Side-chain replacements in a minibinder against a Streptomyces TetR family protein

The target was a TetR family transcriptional regulator C-terminal domain-containing protein from Streptomyces, and the binder was a 65-residue helical minibinder. All structures and outcomes here came from a structure prediction model rather than measurement, so real binding may differ.

Target sequence: MARIVHSLLPTDPELRQDWRLWQELWVRSLRDETTRVFAVDLYAQLHAWVGGAIEQGVASGEFRPADVDRLGTPVLALSDGYGIRLMLGDPTVDVDDVLAAIWRPVAEELGLPPDFPEI

Starting design: QPTIREIILDYFEEQAKKLGVDLKGVNVADAIEEIKKKRGFPSRAIIILEFFFDTGVLERFLKRR

Computed backbone of the complex, before any changes:
Amino acid sequence: MARIVHSLLPTDPELRQDWRLWQELWVRSLRDETTRVFAVDLYAQLHAWVGGAIEQGVASGEFRPADVDRLGTPVLALSDGYGIRLMLGDPTVDVDDVLAAIWRPVAEELGLPPDFPEI
Amino acid sequence: QPTIREIILDYFEEQAKKLGVDLKGVNVADAIEEIKKKRGFPSRAIIILEFFFDTGVLERFLKRR
């Protein structure tokens, strides 16, 4: 789960390059109907990816049973908002603080340690 | 100005080149899995690639190149 949170954000040069593709999709979706439909379907795929990881951890006994959709939505929303700020180089936004802010509520719901683990 | 499809295909080809994955005559699903293996962990961009594979866009485009 923590690796997913890390990989949703532009935390290193490779993930920043990946994020440029994501931002391009987003910008085009504002003025192109086909791209907008694609982007909406893509969010469904991202939700399934995050939800699948939660379900796997619950099935293995690593995670406490949780509402997959209720957890996945804020993870994706926060990573979108913070990711924009990180890509801008906003000096008020620190990568470690962002990881902690997203992780802590997820860890609470899943019954995990509250500090962001080492990757 | 490139289309979103062209941007995604360029990303796919760039990842394959960077990671030494040969796309010529290759099943697209196998190429994506090899890219995932070599990167070690998925990302937003890899999820985009997998979604495009599910729609058949990558296969149709690669056949026309």

The starting design sat with its first and third helices against the target's helices. On binder helix 1, Ile4, Ile7, Tyr11 and Glu14 followed the target stretch from Gln17 to Arg28. On helix 3, Arg44 reached the target's Asp80, while Ile47, Ile48, Phe51 and Phe52 covered a largely hydrophobic surface that included target Trp22, Phe38, Leu42 and Trp49. From helix 2, binder Arg39 formed salt bridges with target Glu14 and Asp18.

Variant 1. The model estimated that changing binder phenylalanine 41 to histidine left binding about the same. In the loop before helix 3, the phenylalanine had rested against target Arg3, Ile4, Ser7 and Trp49. The smaller, more polar histidine lay against target Leu15 instead, and binder Ser43 added packing against target Asp18. These shifts may have offset each other, and the starting sequence remained the working design.

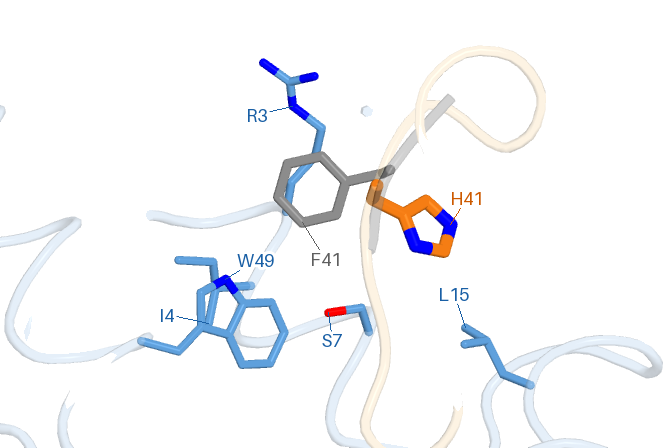
Binder phenylalanine 41 (gray) to histidine (orange), with target Arg3, Ile4, Ser7, Leu15 and Trp49 in blue. Throughout, dashed lines are the polar contacts of just the one model drawn; only those that persist from model to model count as bonds in the text.

Variant 2. Arginine 44 to methionine in the binder was predicted to give a far poorer binder than the working design. The arginine had lain against target Leu8, Trp19 and Trp22, hydrogen bonded to Ser79 and the Leu8 backbone, and paired with Asp80. With methionine, the model could not place the binder reliably. A neutral, greasy chain presumably could not satisfy those polar partners, and Arg44 stayed.

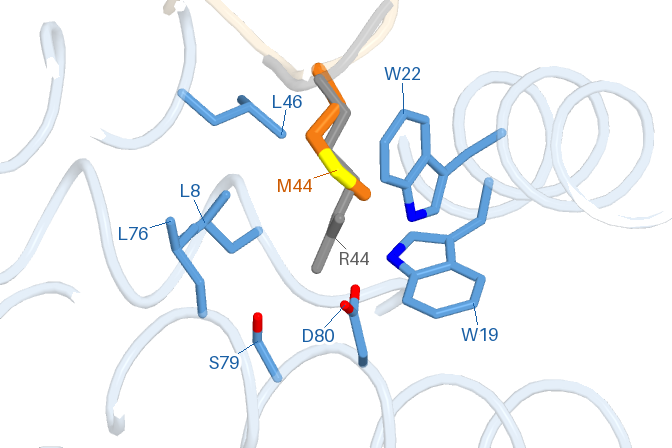
Binder arginine 44 to methionine, with target Leu8, Trp19, Trp22, Ser79 and Asp80.

Variant 3. Relative to the working design, binder aspartate 54 to asparagine gave roughly equivalent predicted binding. Neither side chain held a lasting contact with the target from this spot on helix 3, which probably explains why removing the charge mattered little. Binder Gln1 picked up a contact with target Arg28, but the replacement was not kept.

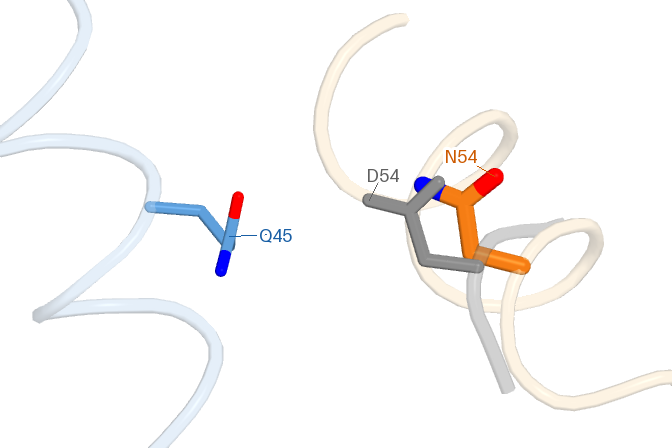
Binder aspartate 54 to asparagine, with target Gln45.

Variant 4. Here, tyrosine 11 to glutamate was predicted to render the binder less sticky toward the target. The tyrosine had hydrogen bonded to target Asp18 and leaned on both Asp18 and Leu21, whereas the variant had no dependable docked position. Losing the ring while putting a negative charge beside an aspartate was a plausible cause, and Tyr11 stayed.

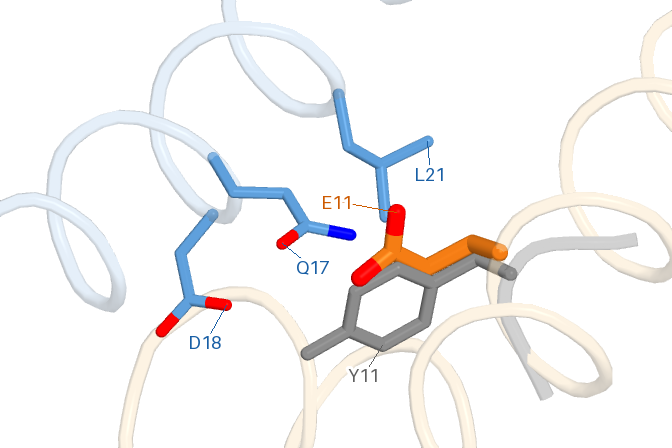
Binder tyrosine 11 to glutamate, with target Gln17, Asp18 and Leu21.

Variant 5. The model estimated that binder isoleucine 47 to phenylalanine boosted binding. From helix 3, the isoleucine had touched target Gln45, Leu46 and Trp49, and the phenylalanine settled against Leu46 and Trp49. No new partner appeared, so the gain may have come from a broad, flat ring fitting that hydrophobic patch better. Phe47 entered the working design.

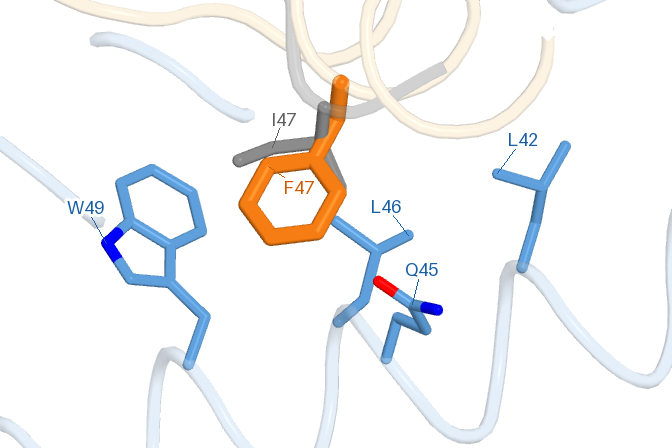
Binder isoleucine 47 to phenylalanine, with target Leu42, Gln45, Leu46 and Trp49.

Variant 6. Proline 42 to glutamine in the binder was predicted to give a better binder than the working design. Both residues lay against target Trp49, but the neighboring binder Phe41 left target Arg3, Ile4 and Ser7 for target Glu14 and Leu15. Proline restricts the backbone, so removing it may have let this loop settle more comfortably. Gln42 was carried forward.

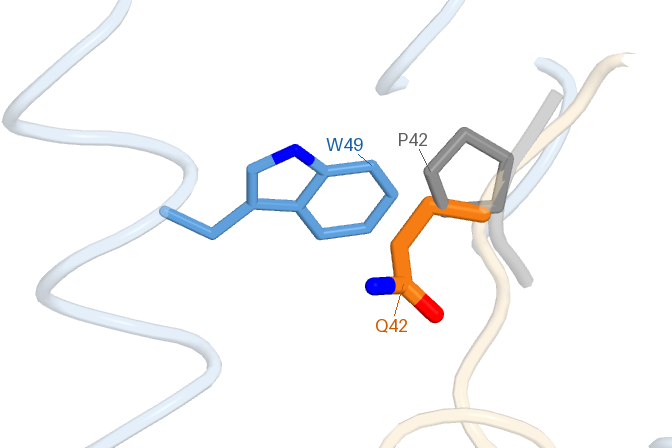
Binder proline 42 to glutamine, with target Trp49.

Variant 7. Relative to the working design, binder lysine 18 to arginine together with glutamine 42 to asparagine weakened predicted binding. On helix 1, the lysine had only grazed target Glu14 and Gln17, while the arginine made a salt bridge with that glutamate. The shorter asparagine kept the loop's contact with target Trp49. These contacts did not explain the decline, and neither replacement could be blamed alone. Both were dropped.

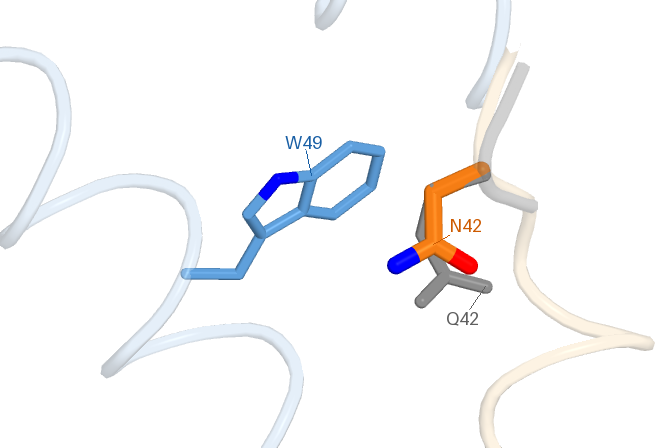
Binder glutamine 42 to asparagine, with target Trp49.

Variant 8. In the model, tyrosine 11 to histidine left the binder far less sticky toward the target. No trustworthy arrangement emerged to compare with the tyrosine's hold on target Asp18 and Leu21. Histidine is aromatic and can hydrogen bond, but its shorter reach and smaller surface may have been insufficient in this particular design. The tyrosine was retained.

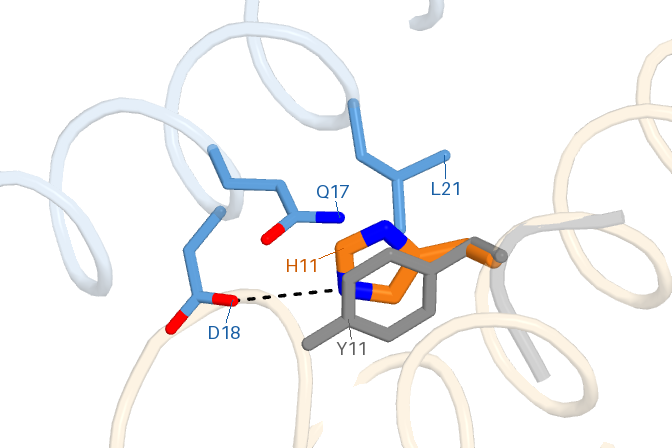
Binder tyrosine 11 to histidine, with target Gln17, Asp18 and Leu21.

Variant 9. The model estimated that binder alanine 45 to tyrosine sharply diminished binding. Near the start of helix 3, the alanine had tucked its methyl group against target Asp18. The variant could not be docked with confidence, which suggested there was no room for a large ring. Ala45 stayed.

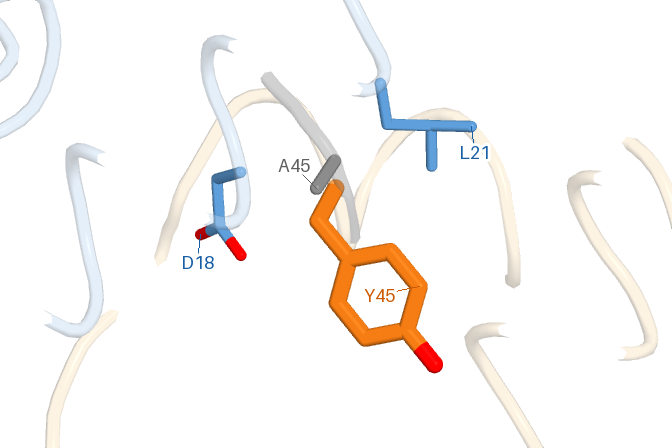
Binder alanine 45 to tyrosine, with target Asp18 and Leu21.

Variant 10. Isoleucine 7 to tryptophan in the binder was expected to bind much more poorly than the working design. Both side chains met target Glu24 from helix 1, so the contacts offered no clear explanation. The bulky indole may have disturbed how the helix lay along the target, and it was not kept.

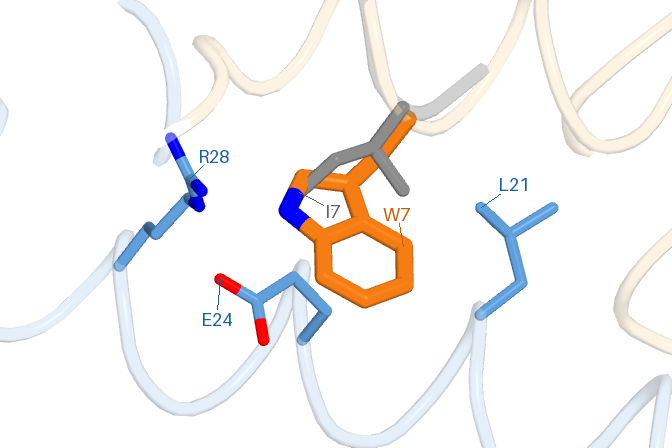
Binder isoleucine 7 to tryptophan, with target Leu21, Glu24 and Arg28.

Variant 11. Compared with the working design, binder glutamine 1 to glutamate plus isoleucine 8 to glutamate made predicted binding far weaker. The terminal glutamine had only brushed target Arg28, and the helix 1 isoleucine had only brushed target Leu21, yet the variant's placement became uncertain. Extra negative charge near an acidic target helix, or poorer packing within the binder, could have been responsible. The two effects could not be separated, and both replacements were discarded.

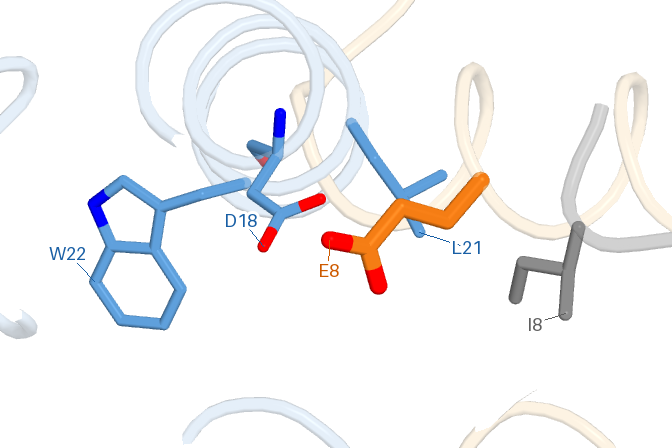
Binder isoleucine 8 to glutamate, overlaid on the earlier design's pose, with target Asp18, Leu21 and Trp22.

Variant 12. Phenylalanine 47 to tyrosine was computed to make the binder much less sticky toward the target. In the working design the phenylalanine by now touched target Leu42, Gln45, Leu46 and Trp49, and tyrosine kept all but Leu42. Its hydroxyl found no hydrogen bond on the target, so the cost may have come from burying an unpaired polar group. Phe47 stayed.

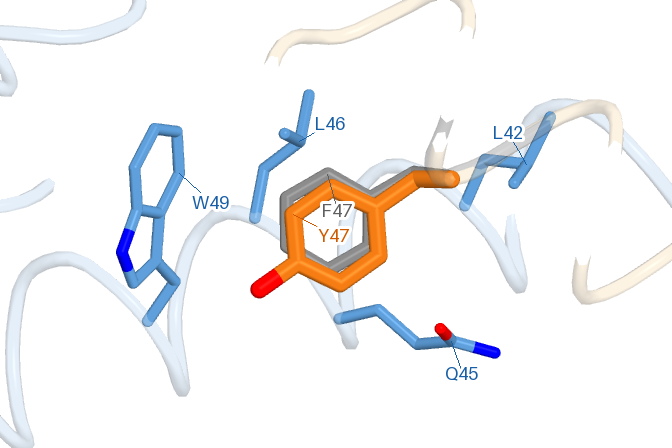
Binder phenylalanine 47 to tyrosine, with target Leu42, Gln45, Leu46 and Trp49.

Variant 13. The model estimated that binder tyrosine 11 to lysine greatly reduced binding. Lysine traded the hydrogen bond to target Asp18 for a salt bridge and still touched target Leu21, while binder Ser43 gained packing against that aspartate. A complementary charge on a flexible chain apparently could not stand in for the ring, and the replacement was dropped.

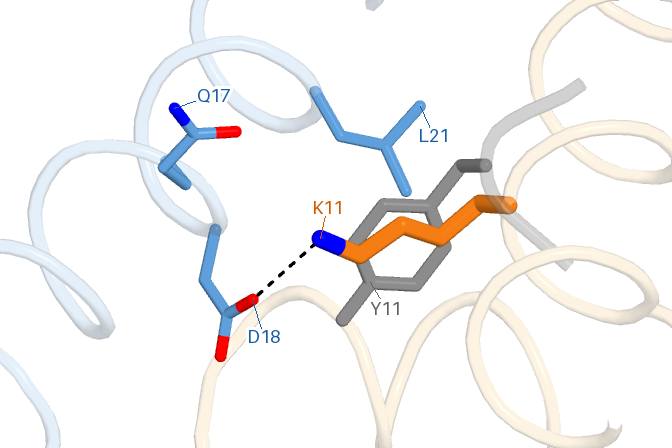
Binder tyrosine 11 to lysine, with target Gln17, Asp18 and Leu21.

Variant 14. Leucine 19 to histidine with phenylalanine 51 to serine was predicted to give a better binder than the working design. On binder helix 1, the leucine had made no consistent target contact, whereas histidine hydrogen bonded to target Glu14. On helix 3, the phenylalanine had covered target Asp41, Leu42 and Gln45, while serine touched Phe38 and hydrogen bonded to Gln45. Either new polar contact may have helped, but neither replacement was tried alone. Both were carried forward.

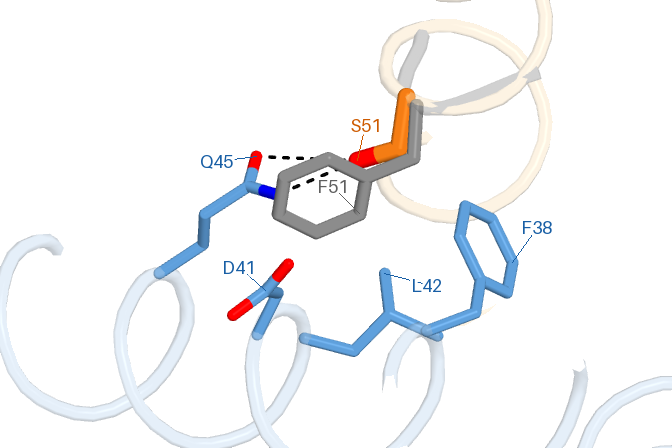
Binder phenylalanine 51 to serine, with target Phe38, Asp41, Leu42 and Gln45.

Variant 15. Relative to the working design, binder isoleucine 7 to leucine left predicted binding essentially level. Leucine rested against target Glu24 as isoleucine had. Taken with the tryptophan result, this suggested that size mattered more than branching here. Ile7 remained.

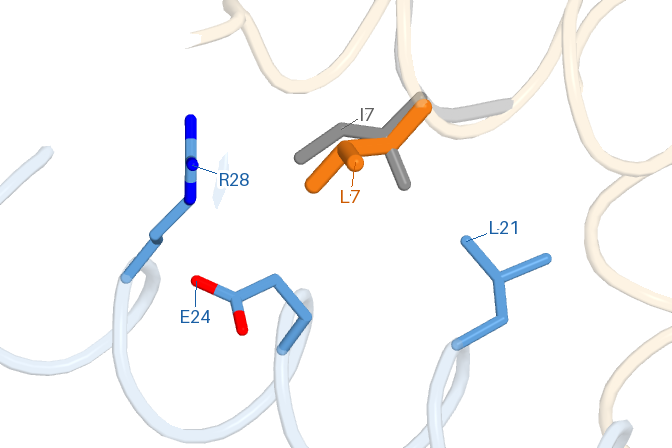
Binder isoleucine 7 to leucine, with target Leu21, Glu24 and Arg28.

Variant 16. In the model, tyrosine 11 to histidine with valine 57 to leucine left the binder about as sticky as the working design. Histidine preserved the tyrosine's hydrogen bond to target Asp18 and its packing against Asp18 and Leu21, and also touched Gln17. Binder Gln15 gained a hydrogen bond to target Glu14, while position 57 on helix 4 had no stable target contact before or after. The contrast with variant 8 might have reflected support from binder His19 and Ser51, or an indirect effect of Leu57. Neither replacement was kept.

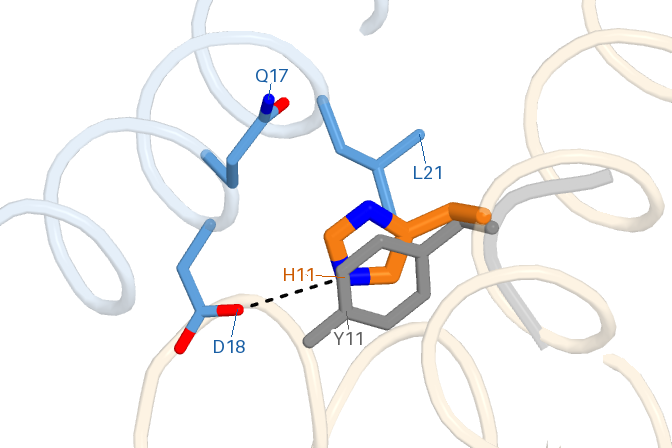
Binder tyrosine 11 to histidine, with target Gln17, Asp18 and Leu21.

The best design overall was variant 14, which carried His19, Gln42, Phe47 and Ser51. It was predicted to bind far better than the starting design, with a confidently modelled interface.

Final design: QPTIREIILDYFEEQAKKHGVDLKGVNVADAIEEIKKKRGFQSRAIFILESFFDTGVLERFLKRR

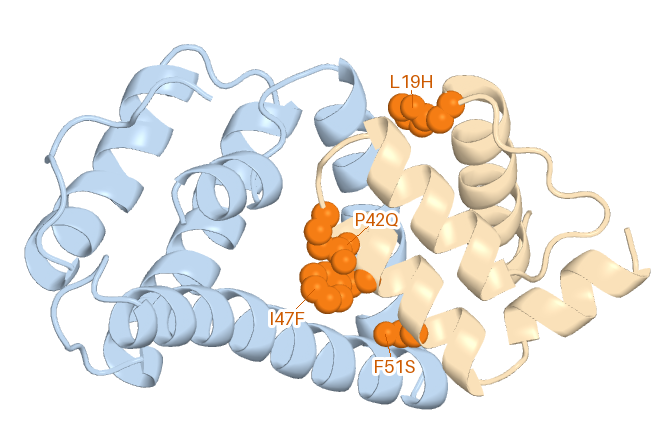
The whole final complex, with the target in pale blue, the binder in pale orange and the side chains that differ from the start as orange spheres.

For this target, the predictions favored an arginine at binder position 44, reaching past target Trp19 and Trp22 to Ser79 and Asp80, and a phenylalanine at 47 against target Leu46 and Trp49. Binder Ile48 and Phe52 covered the adjoining hydrophobic surface, though neither was varied. Position 11 did best with a hydrogen-bonding ring facing target Asp18 and Leu21, with tyrosine more dependable than histidine. The model also preferred a small residue at binder position 45, a medium aliphatic one at 7, glutamine over proline at 42, and His19 with Ser51 as a pair.

The predictions argued against bulky rings at binder positions 7 and 45, methionine at 44, a ring hydroxyl at 47, glutamate or lysine at 11, and glutamates at 1 and 8 together. They also gave no reason to chase salt bridges for their own sake, since variants with new ones to target Glu14 or Asp18 still lost predicted binding.